Maturing a Minibinder Against a Phosphohistidine Phosphatase, Change by Change

An arginine flanked by isoleucine on an exposed strand is the most distinctive feature of this site. It puts a positive charge at the edge of a greasy surface, so a binder has to offer it a negative partner and still bury the oily residues around it. The target is a phosphohistidine phosphatase from Cytophagales, an enzyme of the kind that removes phosphate from histidine; the sequence shown may be one domain of it. The binder is a small helical protein. All structures here are modelled, and every change in binding is a computed prediction, not a measurement.

Target sequence: MVKNLLLIRHADAQMPQRNERDFERKLSEKGRSESALLGEYLQKLPFKIDTIYTSPSVRTLQTCAEIIQQLEVSPRIISSEEYYEATRNVMMAAVNRVDNIFENVAILAHNPSISHLYEYLTGDSQGGFVTAGCAWLQVLADQWEQVSGGMAETKDYYYPGMNSK

Starting binder sequence: MSKELEFNKEQVIEAYEKMAELLEELKEEGKDDKDLEKLQEKVKELKEEVIKNNDVDSFVEDFAEIIQEMFSAFGDAGRRIYRALFA

Here is the predicted structure of the unmutated complex.
């Protein structure tokens, strides 16, 4: 069966207010609009997302909420602390632990780890993710625990302002 | 609670129940003010809303809002409560 992996960076976030730490930063108004548009793009994909794994920070949860408002079928939403301040290796281990009953999975997280994971999985060293950017990868393995470097193929890369393909 | 929180009725209700317990512990520690009372009331309301509806997007949005309010009101104590939800 074809497995799809969506790598998503959270949308634009406000500068931290006085006394806020990074974890607490919320989306800007631009970020909310970008998240809704990303949701519209995701709704048009030729598959339904089964599960979104998200970092538990305020901005990633807000991005997630805006996205799923646009989806006709709500995916499972799983928050994991490991995605906040993750290394590429932590992110790769998270991909390997995805339950094989899920075929169409999104990971919603942060730079630089999401960009490093993309580069590792595809072998492509082109640019980092922009906010609300989404890479649609086709996984070249039958089971998630088998996924390793070079084992994904980029099918599309979405960014705010891009026309849907 | 594991290191993960799935946004479904059961786990979100459990998370709000845990949050309510920890907020009561803060009150017993002497942080009894209007911000604490407002947050306790809101947690009760959010738990009831989860019981009544099935909109996952609402669960996620409300949760993001309540954790931001908790961090704003309590700083490090609020962050400790949040991390305990994943314990």
């Amino acid at each position: 069966m074809v497995k799809n992996l969506l790598l998503i960076r959270h949308a634009d976030a406000q500068m931290p207010q006085r006394n806020e730490r990074d974890f607490e930063r919320k989306l800007s108004e631009k970020g909310r609009s970008e998240s809704a548009l990303l949701g519209e793009y995701l709704q048009k994909l030729p598959f339904k997302i089964d599960t979104i794994y998200t970092s538990p920070s305020v901005r990633t949860l807000q991005t997630c909420a805006e996205i799923i408002q646009q989806l006709e079928v709500s995916p499972r939403i799983i928050s994991s602390e490991e995605y906040y301040e993750a290394t590429r290796n932590v992110m790769m281990a998270a991909v390997n632990r995805v339950d094989n009953i899920f075929e169409n999975v999104a990971i919603l997280a942060h730079n630089p780890s999401i960009s490093h994971l993309y580069e590792y999985l595809t072998g492509d060293s082109q640019g980092g993710f922009v906010t609300a950017g989404c890479a649609w990868l086709q996984v070249l393995a039958d089971q998630w625990e088998q996924v390793s470097g070079g084992m994904a193929e980029t099918k599309d890369y979405y960014y705010p302002g891009m026309n849907s393909k | 609670m594991s290191k993960e929180l799935e946004f479904n009725k059961e786990q979100v209700i459990e998370a709000y129940e845990k949050m309510a317990e920890l907020l009561e512990e803060l009150k017993e520690e002497g942080k009894d003010d209007k911000d604490l009372e407002k947050l306790q009331e809101k947690v009760k309301e959010l738990k009831e809303e989860v019981i009544k509806n099935n909109d996952v997007d609402s669960f996620v949005e409300d949760f993001a809002e309540i954790i931001q309010e908790m961090f704003s009101a309590f700083g490090d104590a609020g962050r400790r409560i949040y991390r305990a939800l994943f314990a």

The arginine is the target's Arg76. In the starting model, binder Glu6 forms a salt bridge with it, while the backbones of binder Leu5 and Phe7 pair with the target's Ser79 and Ile77. The binder's third helix lays Val56, Val60, Phe63 and Ala64 over a greasy patch that includes the target's Leu61, Ala65, Ile68 and Ile77. On the same helix, Glu61 pairs with the target's Arg32. The loop and last helix that follow add Asp76, Arg79, Tyr82, Arg83 and Phe86. Each mutant below is compared with the running best, which at first is this starting design.

1. The first mutant carries p.Gly78Arg, near the start of the last helix. Gly78 makes no steady contact with the target. For the p.Gly78Arg variant, the predicted strength of binding shrinks by a large margin, and the running best stays as it is. The model settles on no reliable pose, so Arg78 has no contacts to read. Glycine allows backbone shapes that other residues resist, and losing that freedom may be part of the cost.

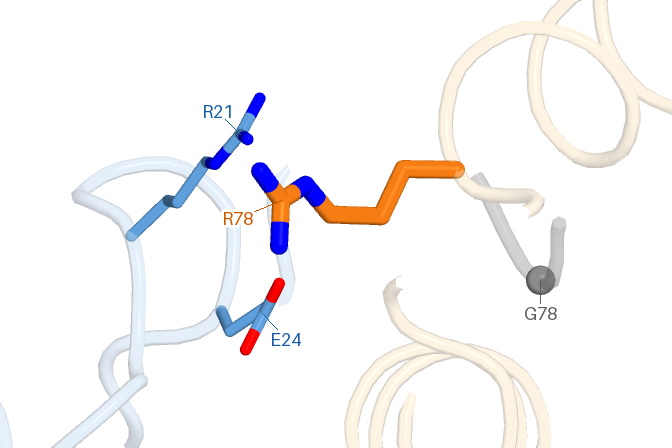
Close-up of p.Gly78Arg laid onto the earlier design's pose, with the old side chain gray, the new one orange, and the target's Arg21 and Glu24 blue. The close-ups each come from a single predicted structure, whose polar contacts are dashed; a bond that most other predictions lack is treated as absent in the text.

2. The next change is p.Tyr82Gln, on the last helix. Tyr82 lies against the target's Phe23 and Pro56 and hydrogen-bonds to the backbone of Pro56. On this prediction, p.Tyr82Gln would make binding much weaker, so it is not kept. The modelled complex has no dependable arrangement. Glutamine is polar but has no aromatic ring to cover Phe23 and Pro56, which probably matters here.

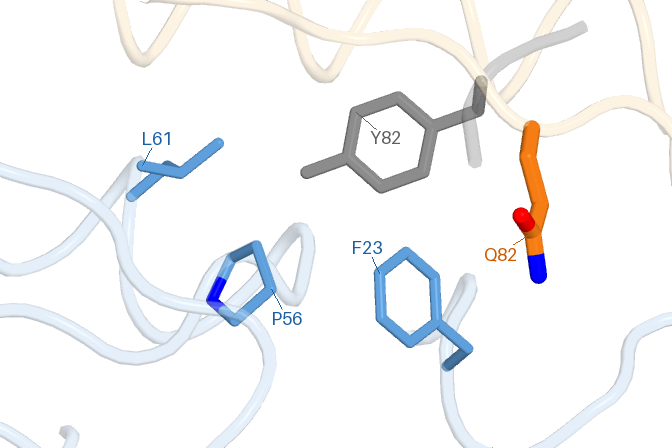
Close-up of p.Tyr82Gln laid onto the earlier design's pose, with the target's Phe23, Pro56 and Leu61.

3. One helix position along, the change is p.Arg83His. Arg83 forms a salt bridge with the target's Glu81. The p.Arg83His mutant should bind the target far less avidly than the running best, which remains in place. Again the prediction gives no trustworthy pose. Histidine is smaller and often uncharged near neutral pH, so a weaker attraction to Glu81 is a plausible reason.

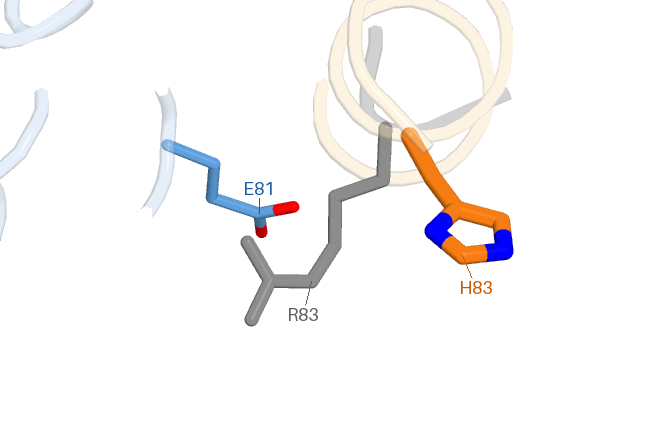
Close-up of p.Arg83His laid onto the earlier design's pose, with the target's Glu81.

4. This mutant combines p.Lys31Phe, p.Val60Ile and p.Arg79Trp. Lys31, in a loop, has no steady contact. Val60 packs against the target's Leu61, Ala65 and Ile77. Arg79 pairs with the target's Glu24 but also sits close to Arg21, a like charge. For the combined variant, the predicted strength of binding shrinks greatly, and none of the changes is carried forward. No clear pose emerges. Tryptophan cannot replace arginine's charge beside Glu24, but the trial cannot say which change does the harm.

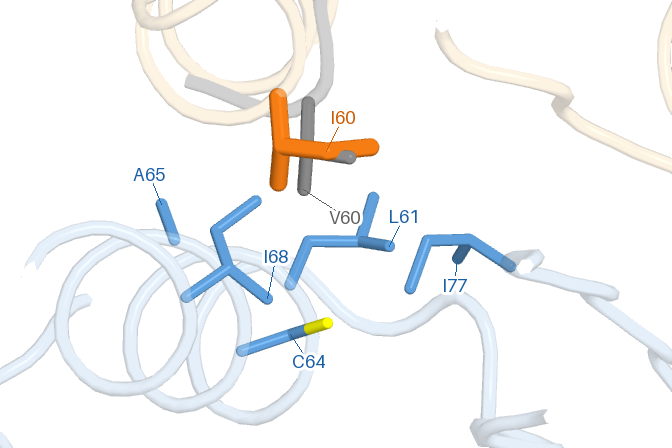
Close-up of p.Val60Ile with the target's Leu61, Cys64, Ala65, Ile68 and Ile77.

5. Here p.Glu6His, p.Glu61Leu and p.Ala64Lys arrive together. Glu6 pairs with the target's Arg76 and packs on Ile78. Glu61 pairs with the target's Arg32, though the like charge of Glu66 is near. Ala64 rests on the target's Leu61. On this prediction, the three changes together would make binding much weaker, and the running best is unchanged. The new contacts cannot be read with confidence. Two negative charges that face target arginines are given up, a likely but unseparated cause.

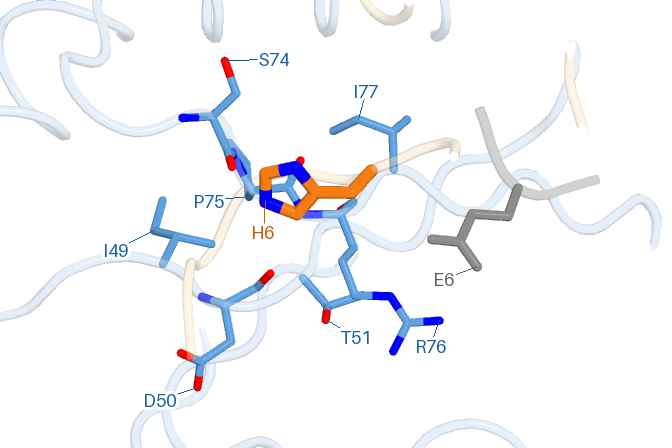
Close-up of p.Glu6His laid onto the earlier design's pose, with the target's Ile49, Asp50, Thr51, Ser74, Pro75, Arg76 and Ile77.

6. Position 83 returns with p.Arg83Lys, again replacing the arginine that pairs with the target's Glu81. The p.Arg83Lys mutant should bind the target more avidly than the running best, and it becomes the new running best. Yet Lys83 makes only marginal contact with Glu81, and binder Val56 stops packing on the target's Ile77. Lysine keeps the positive charge, which may suit this acidic spot, but the contacts do not explain the gain.

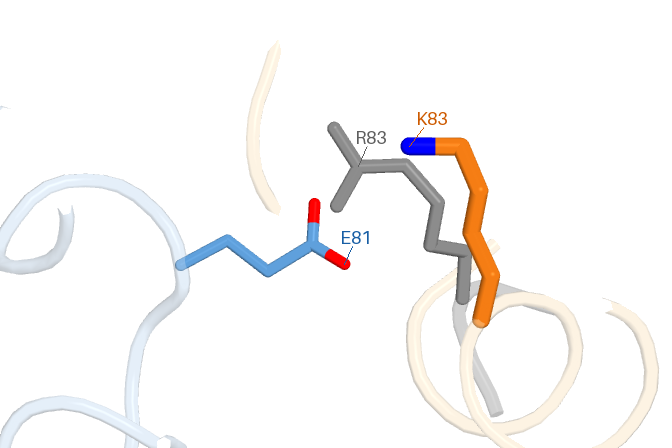
Close-up of p.Arg83Lys with the target's Glu81.

7. On the third helix, the mutant pairs p.Ile67Phe with p.Phe71Trp. Ile67 packs on the target's Val58, and Phe71 covers the target's Phe23, Glu24 and Val58. For this double variant, the predicted strength of binding shrinks by a wide margin, and the Lys83 design stays ahead. The model commits to no pose. Both new side chains are bulkier, so crowding is possible, though neither change is tested alone.

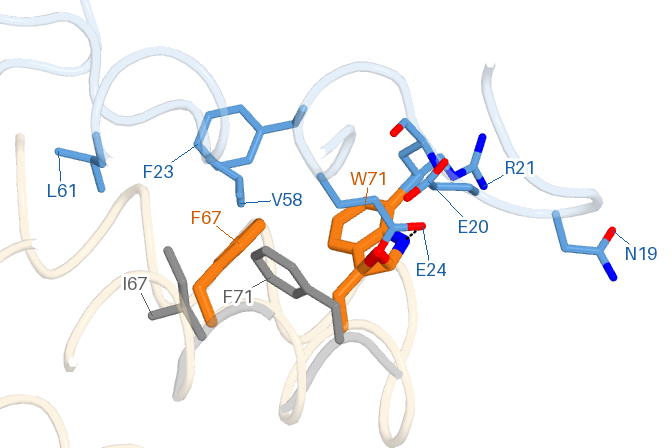
Close-up of p.Phe71Trp and p.Ile67Phe with the target's Asn19, Glu20, Arg21, Phe23, Glu24, Val58 and Leu61.

8. The change p.Gly75Glu falls in the loop before the last helix. Gly75 touches nothing on the target steadily. On this prediction, p.Gly75Glu would make binding much weaker, and it is dropped. The pose is too uncertain to show what Glu75 does. As at Gly78, a loss of backbone freedom is one possible reason.

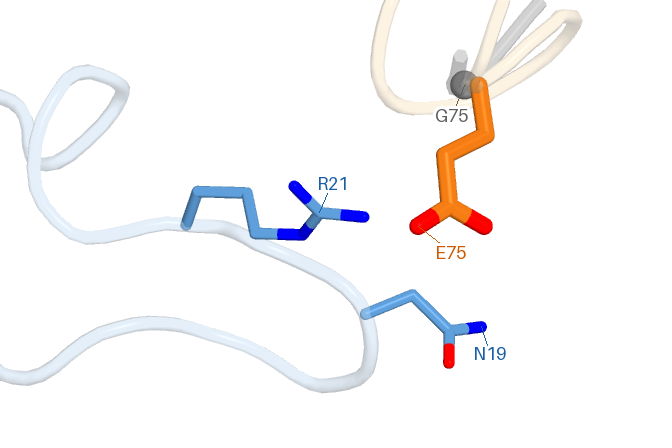
Close-up of p.Gly75Glu laid onto the earlier design's pose, with the target's Asn19 and Arg21.

9. This mutant joins p.Leu5Gln to p.Phe71Leu. Leu5 pairs backbone to backbone with the target's Ser79, while Phe71 still covers the target's Phe23, Glu24 and Val58. The double mutant should bind the target far less avidly than the running best, which is retained. Its pose is unresolved. Leucine keeps the grease at position 71 but loses the aromatic ring; whether that or the change at Leu5 matters more is unknown.

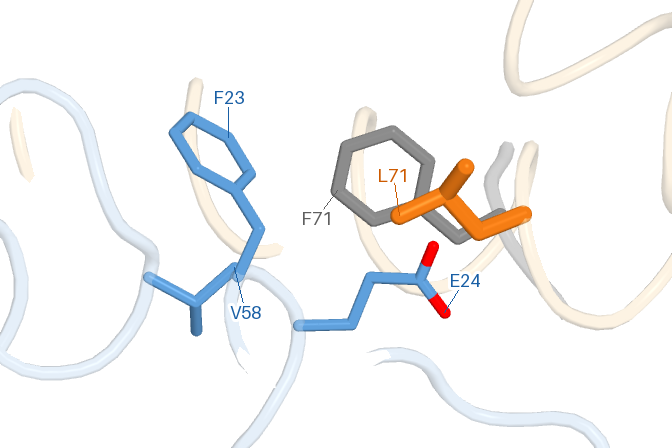
Close-up of p.Phe71Leu laid onto the earlier design's pose, with the target's Phe23, Glu24 and Val58.

10. Now p.Asp57Ala comes with p.Phe71His, both on the third helix. Asp57 packs on the target's Ile68 and Gln69, and Phe71 has the contacts just described. For this variant, the predicted strength of binding grows, and both changes are carried forward. Ala57 still packs on Ile68, and His71 hydrogen-bonds to the target's Glu24. Elsewhere, Phe63 loses its packing on the target's Leu61, and Phe86 its packing on Ser79. A polar ring may suit acidic Glu24, but the gain belongs to the pair.

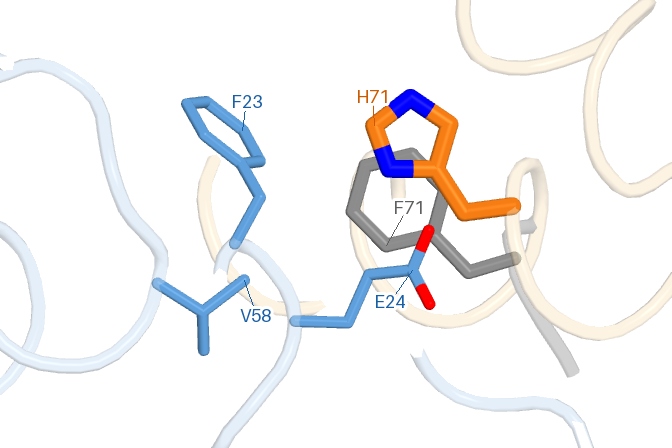
Close-up of p.Phe71His with the target's Phe23, Glu24 and Val58.

11. The mutant carries p.Glu6Asn, p.Phe7Leu and p.Tyr82Phe. Glu6 holds the target's Arg76; Phe7 packs on the target's Leu61 and Ile77 and pairs with the backbone of Ile77; Tyr82 packs on the target's Phe23 and Pro56. On this prediction, the trio would make binding much weaker, so the running best holds. No firm pose is found. Asparagine has no charge to offer Arg76, which may contribute, but the changes are not separated.

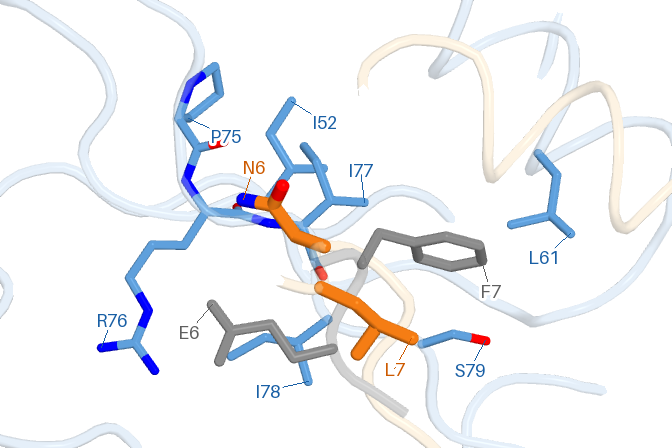
Close-up of p.Glu6Asn and p.Phe7Leu laid onto the earlier design's pose, with the target's Ile52, Leu61, Pro75, Arg76, Ile77, Ile78 and Ser79.

12. The same loop receives p.Leu5Ser and p.Glu6Phe. Leu5 still pairs through its backbone with the target's Ser79, and Glu6 with Arg76. The double mutant should bind the target far less avidly than the running best, and it is set aside. The predicted placement is unreliable. Phenylalanine could cover grease but cannot answer Arg76's charge, a reasonable suspicion rather than a proven cause.

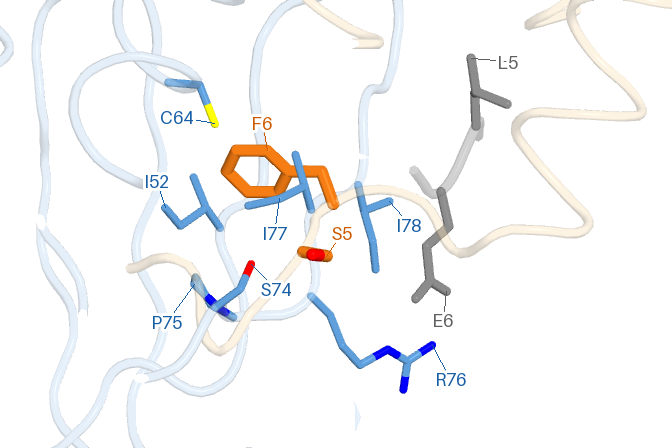
Close-up of p.Glu6Phe and p.Leu5Ser laid onto the earlier design's pose, with the target's Ile52, Cys64, Ser74, Pro75, Arg76, Ile77 and Ile78.

13. A single change, p.Glu61Asp, shortens the third-helix residue that pairs with the target's Arg32. For the p.Glu61Asp variant, the predicted strength of binding shrinks sharply, and Glu61 stays. No secure pose shows where Asp61 goes. The charge is the same, so the shorter reach is the likelier problem.

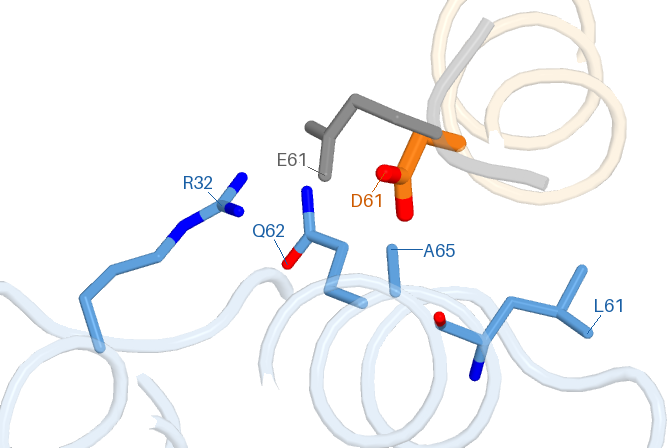
Close-up of p.Glu61Asp laid onto the earlier design's pose, with the target's Arg32, Leu61, Gln62 and Ala65.

14. This mutant brings p.Gln68Asn, p.Phe74Pro and p.Phe86Tyr. Gln68 hydrogen-bonds to the target's Glu20 and packs on Lys26 and Val58. Phe74, in a loop, has no steady contact, and Phe86 now only grazes the target's Glu81. On this prediction, the three changes together would make binding stronger, and all become part of the running best. Asn68 keeps the old contacts and adds a hydrogen bond to the backbone of the target's Glu24. Tyr86 packs on the target's Pro56, Ser79 and Ser80 and hydrogen-bonds to Ser79, while Pro74 still touches nothing. Phe63 packs on Leu61 again, and Tyr82 gains a hydrogen bond to Glu81; His71 no longer packs on Glu24. Tyrosine's added polarity may help beside the serines, but no change earns sole credit.

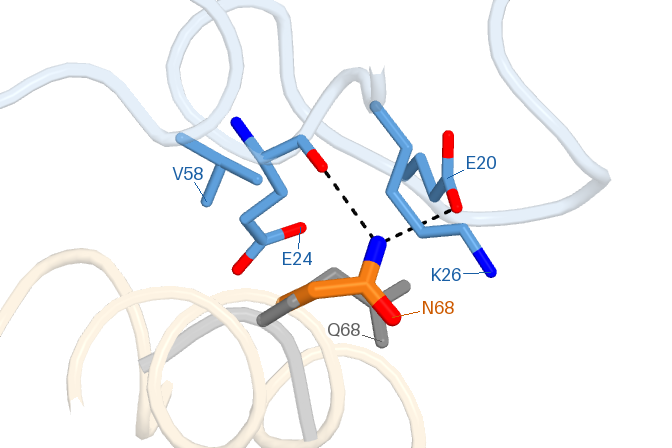
Close-up of p.Gln68Asn with the target's Glu20, Glu24, Lys26 and Val58.

15. Finally, p.Gly75Glu reappears, now with p.Tyr82Met. Gly75 has no steady contact; Tyr82 packs on the target's Phe23 and hydrogen-bonds to Glu81. The double mutant should bind the target far less avidly than the running best, which is kept. Glu75 still finds no partner, and Met82 packs on the target's Leu61 instead. Methionine cannot make tyrosine's hydrogen bond, a likely loss, though Glu75 may share the blame.

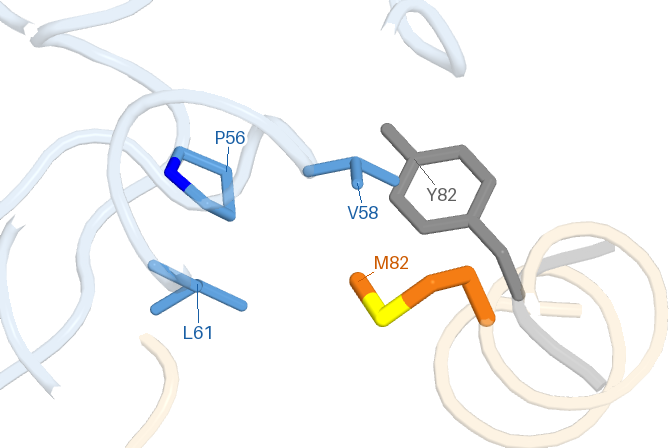
Close-up of p.Tyr82Met, with the old binder laid onto the new pose and the target's Pro56, Val58 and Leu61.

The overall best is therefore the mutant from paragraph 14, which also carries Lys83, Ala57 and His71 from earlier rounds. Its predicted gain over the starting design is large, and its modelled interface is confident.

Final binder sequence: MSKELEFNKEQVIEAYEKMAELLEELKEEGKDDKDLEKLQEKVKELKEEVIKNNDVASFVEDFAEIINEMHSAPGDAGRRIYKALYA

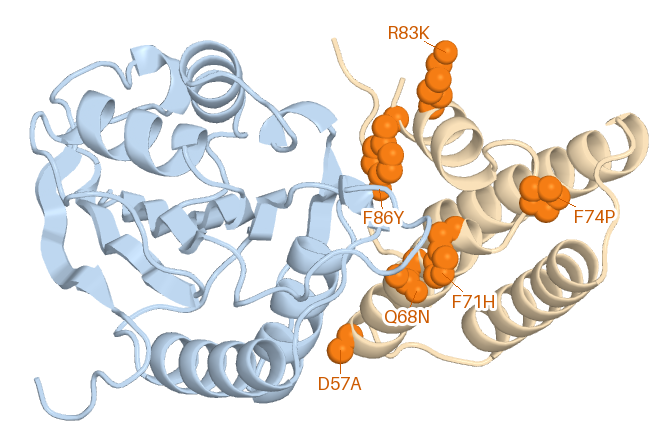
The whole final complex, with the target pale blue, the binder pale orange, and the side chains that differ from the start as orange spheres.

What does this target want from a binder? The predictions favor a loop that pairs with the target's strand through its backbone, with Glu6 facing Arg76. Histidine, asparagine and phenylalanine at position 6 all appear in much weaker mutants, though always with other changes. The evidence for Glu61 opposite Arg32 is cleaner: even aspartate, tested alone, is predicted to be far worse, so both negative charge and length seem to count.

Between these charges, the third helix needs small or greasy side chains. In the final model, Ala57, Val60, Phe63, Ala64 and Ile67 cover a surface that includes the target's Ile68, Leu61, Ala65, Phe23 and Val58. Farther along, polar residues have a place: Asn68 reaches Glu20 and the backbone of Glu24, and His71 packs on Asn19 and Glu20. Histidine at position 71 appears in a better mutant, tryptophan and leucine in much weaker ones, but always in company.

On the last helix, the predictions favor tyrosine at position 82, where glutamine alone is much weaker and the phenylalanine and methionine mutants also fall far behind. Tyrosine at position 86 looks promising, though it is never tested alone. At position 83, lysine is favored over arginine and histidine, for reasons the contacts leave open.

The main things to avoid are uncharged residues opposite the target's arginines and replacements for Gly75 or Gly78. Neither glycine touches the target steadily, yet the single changes tested there are predicted to cost a great deal. A residue can matter without making contact.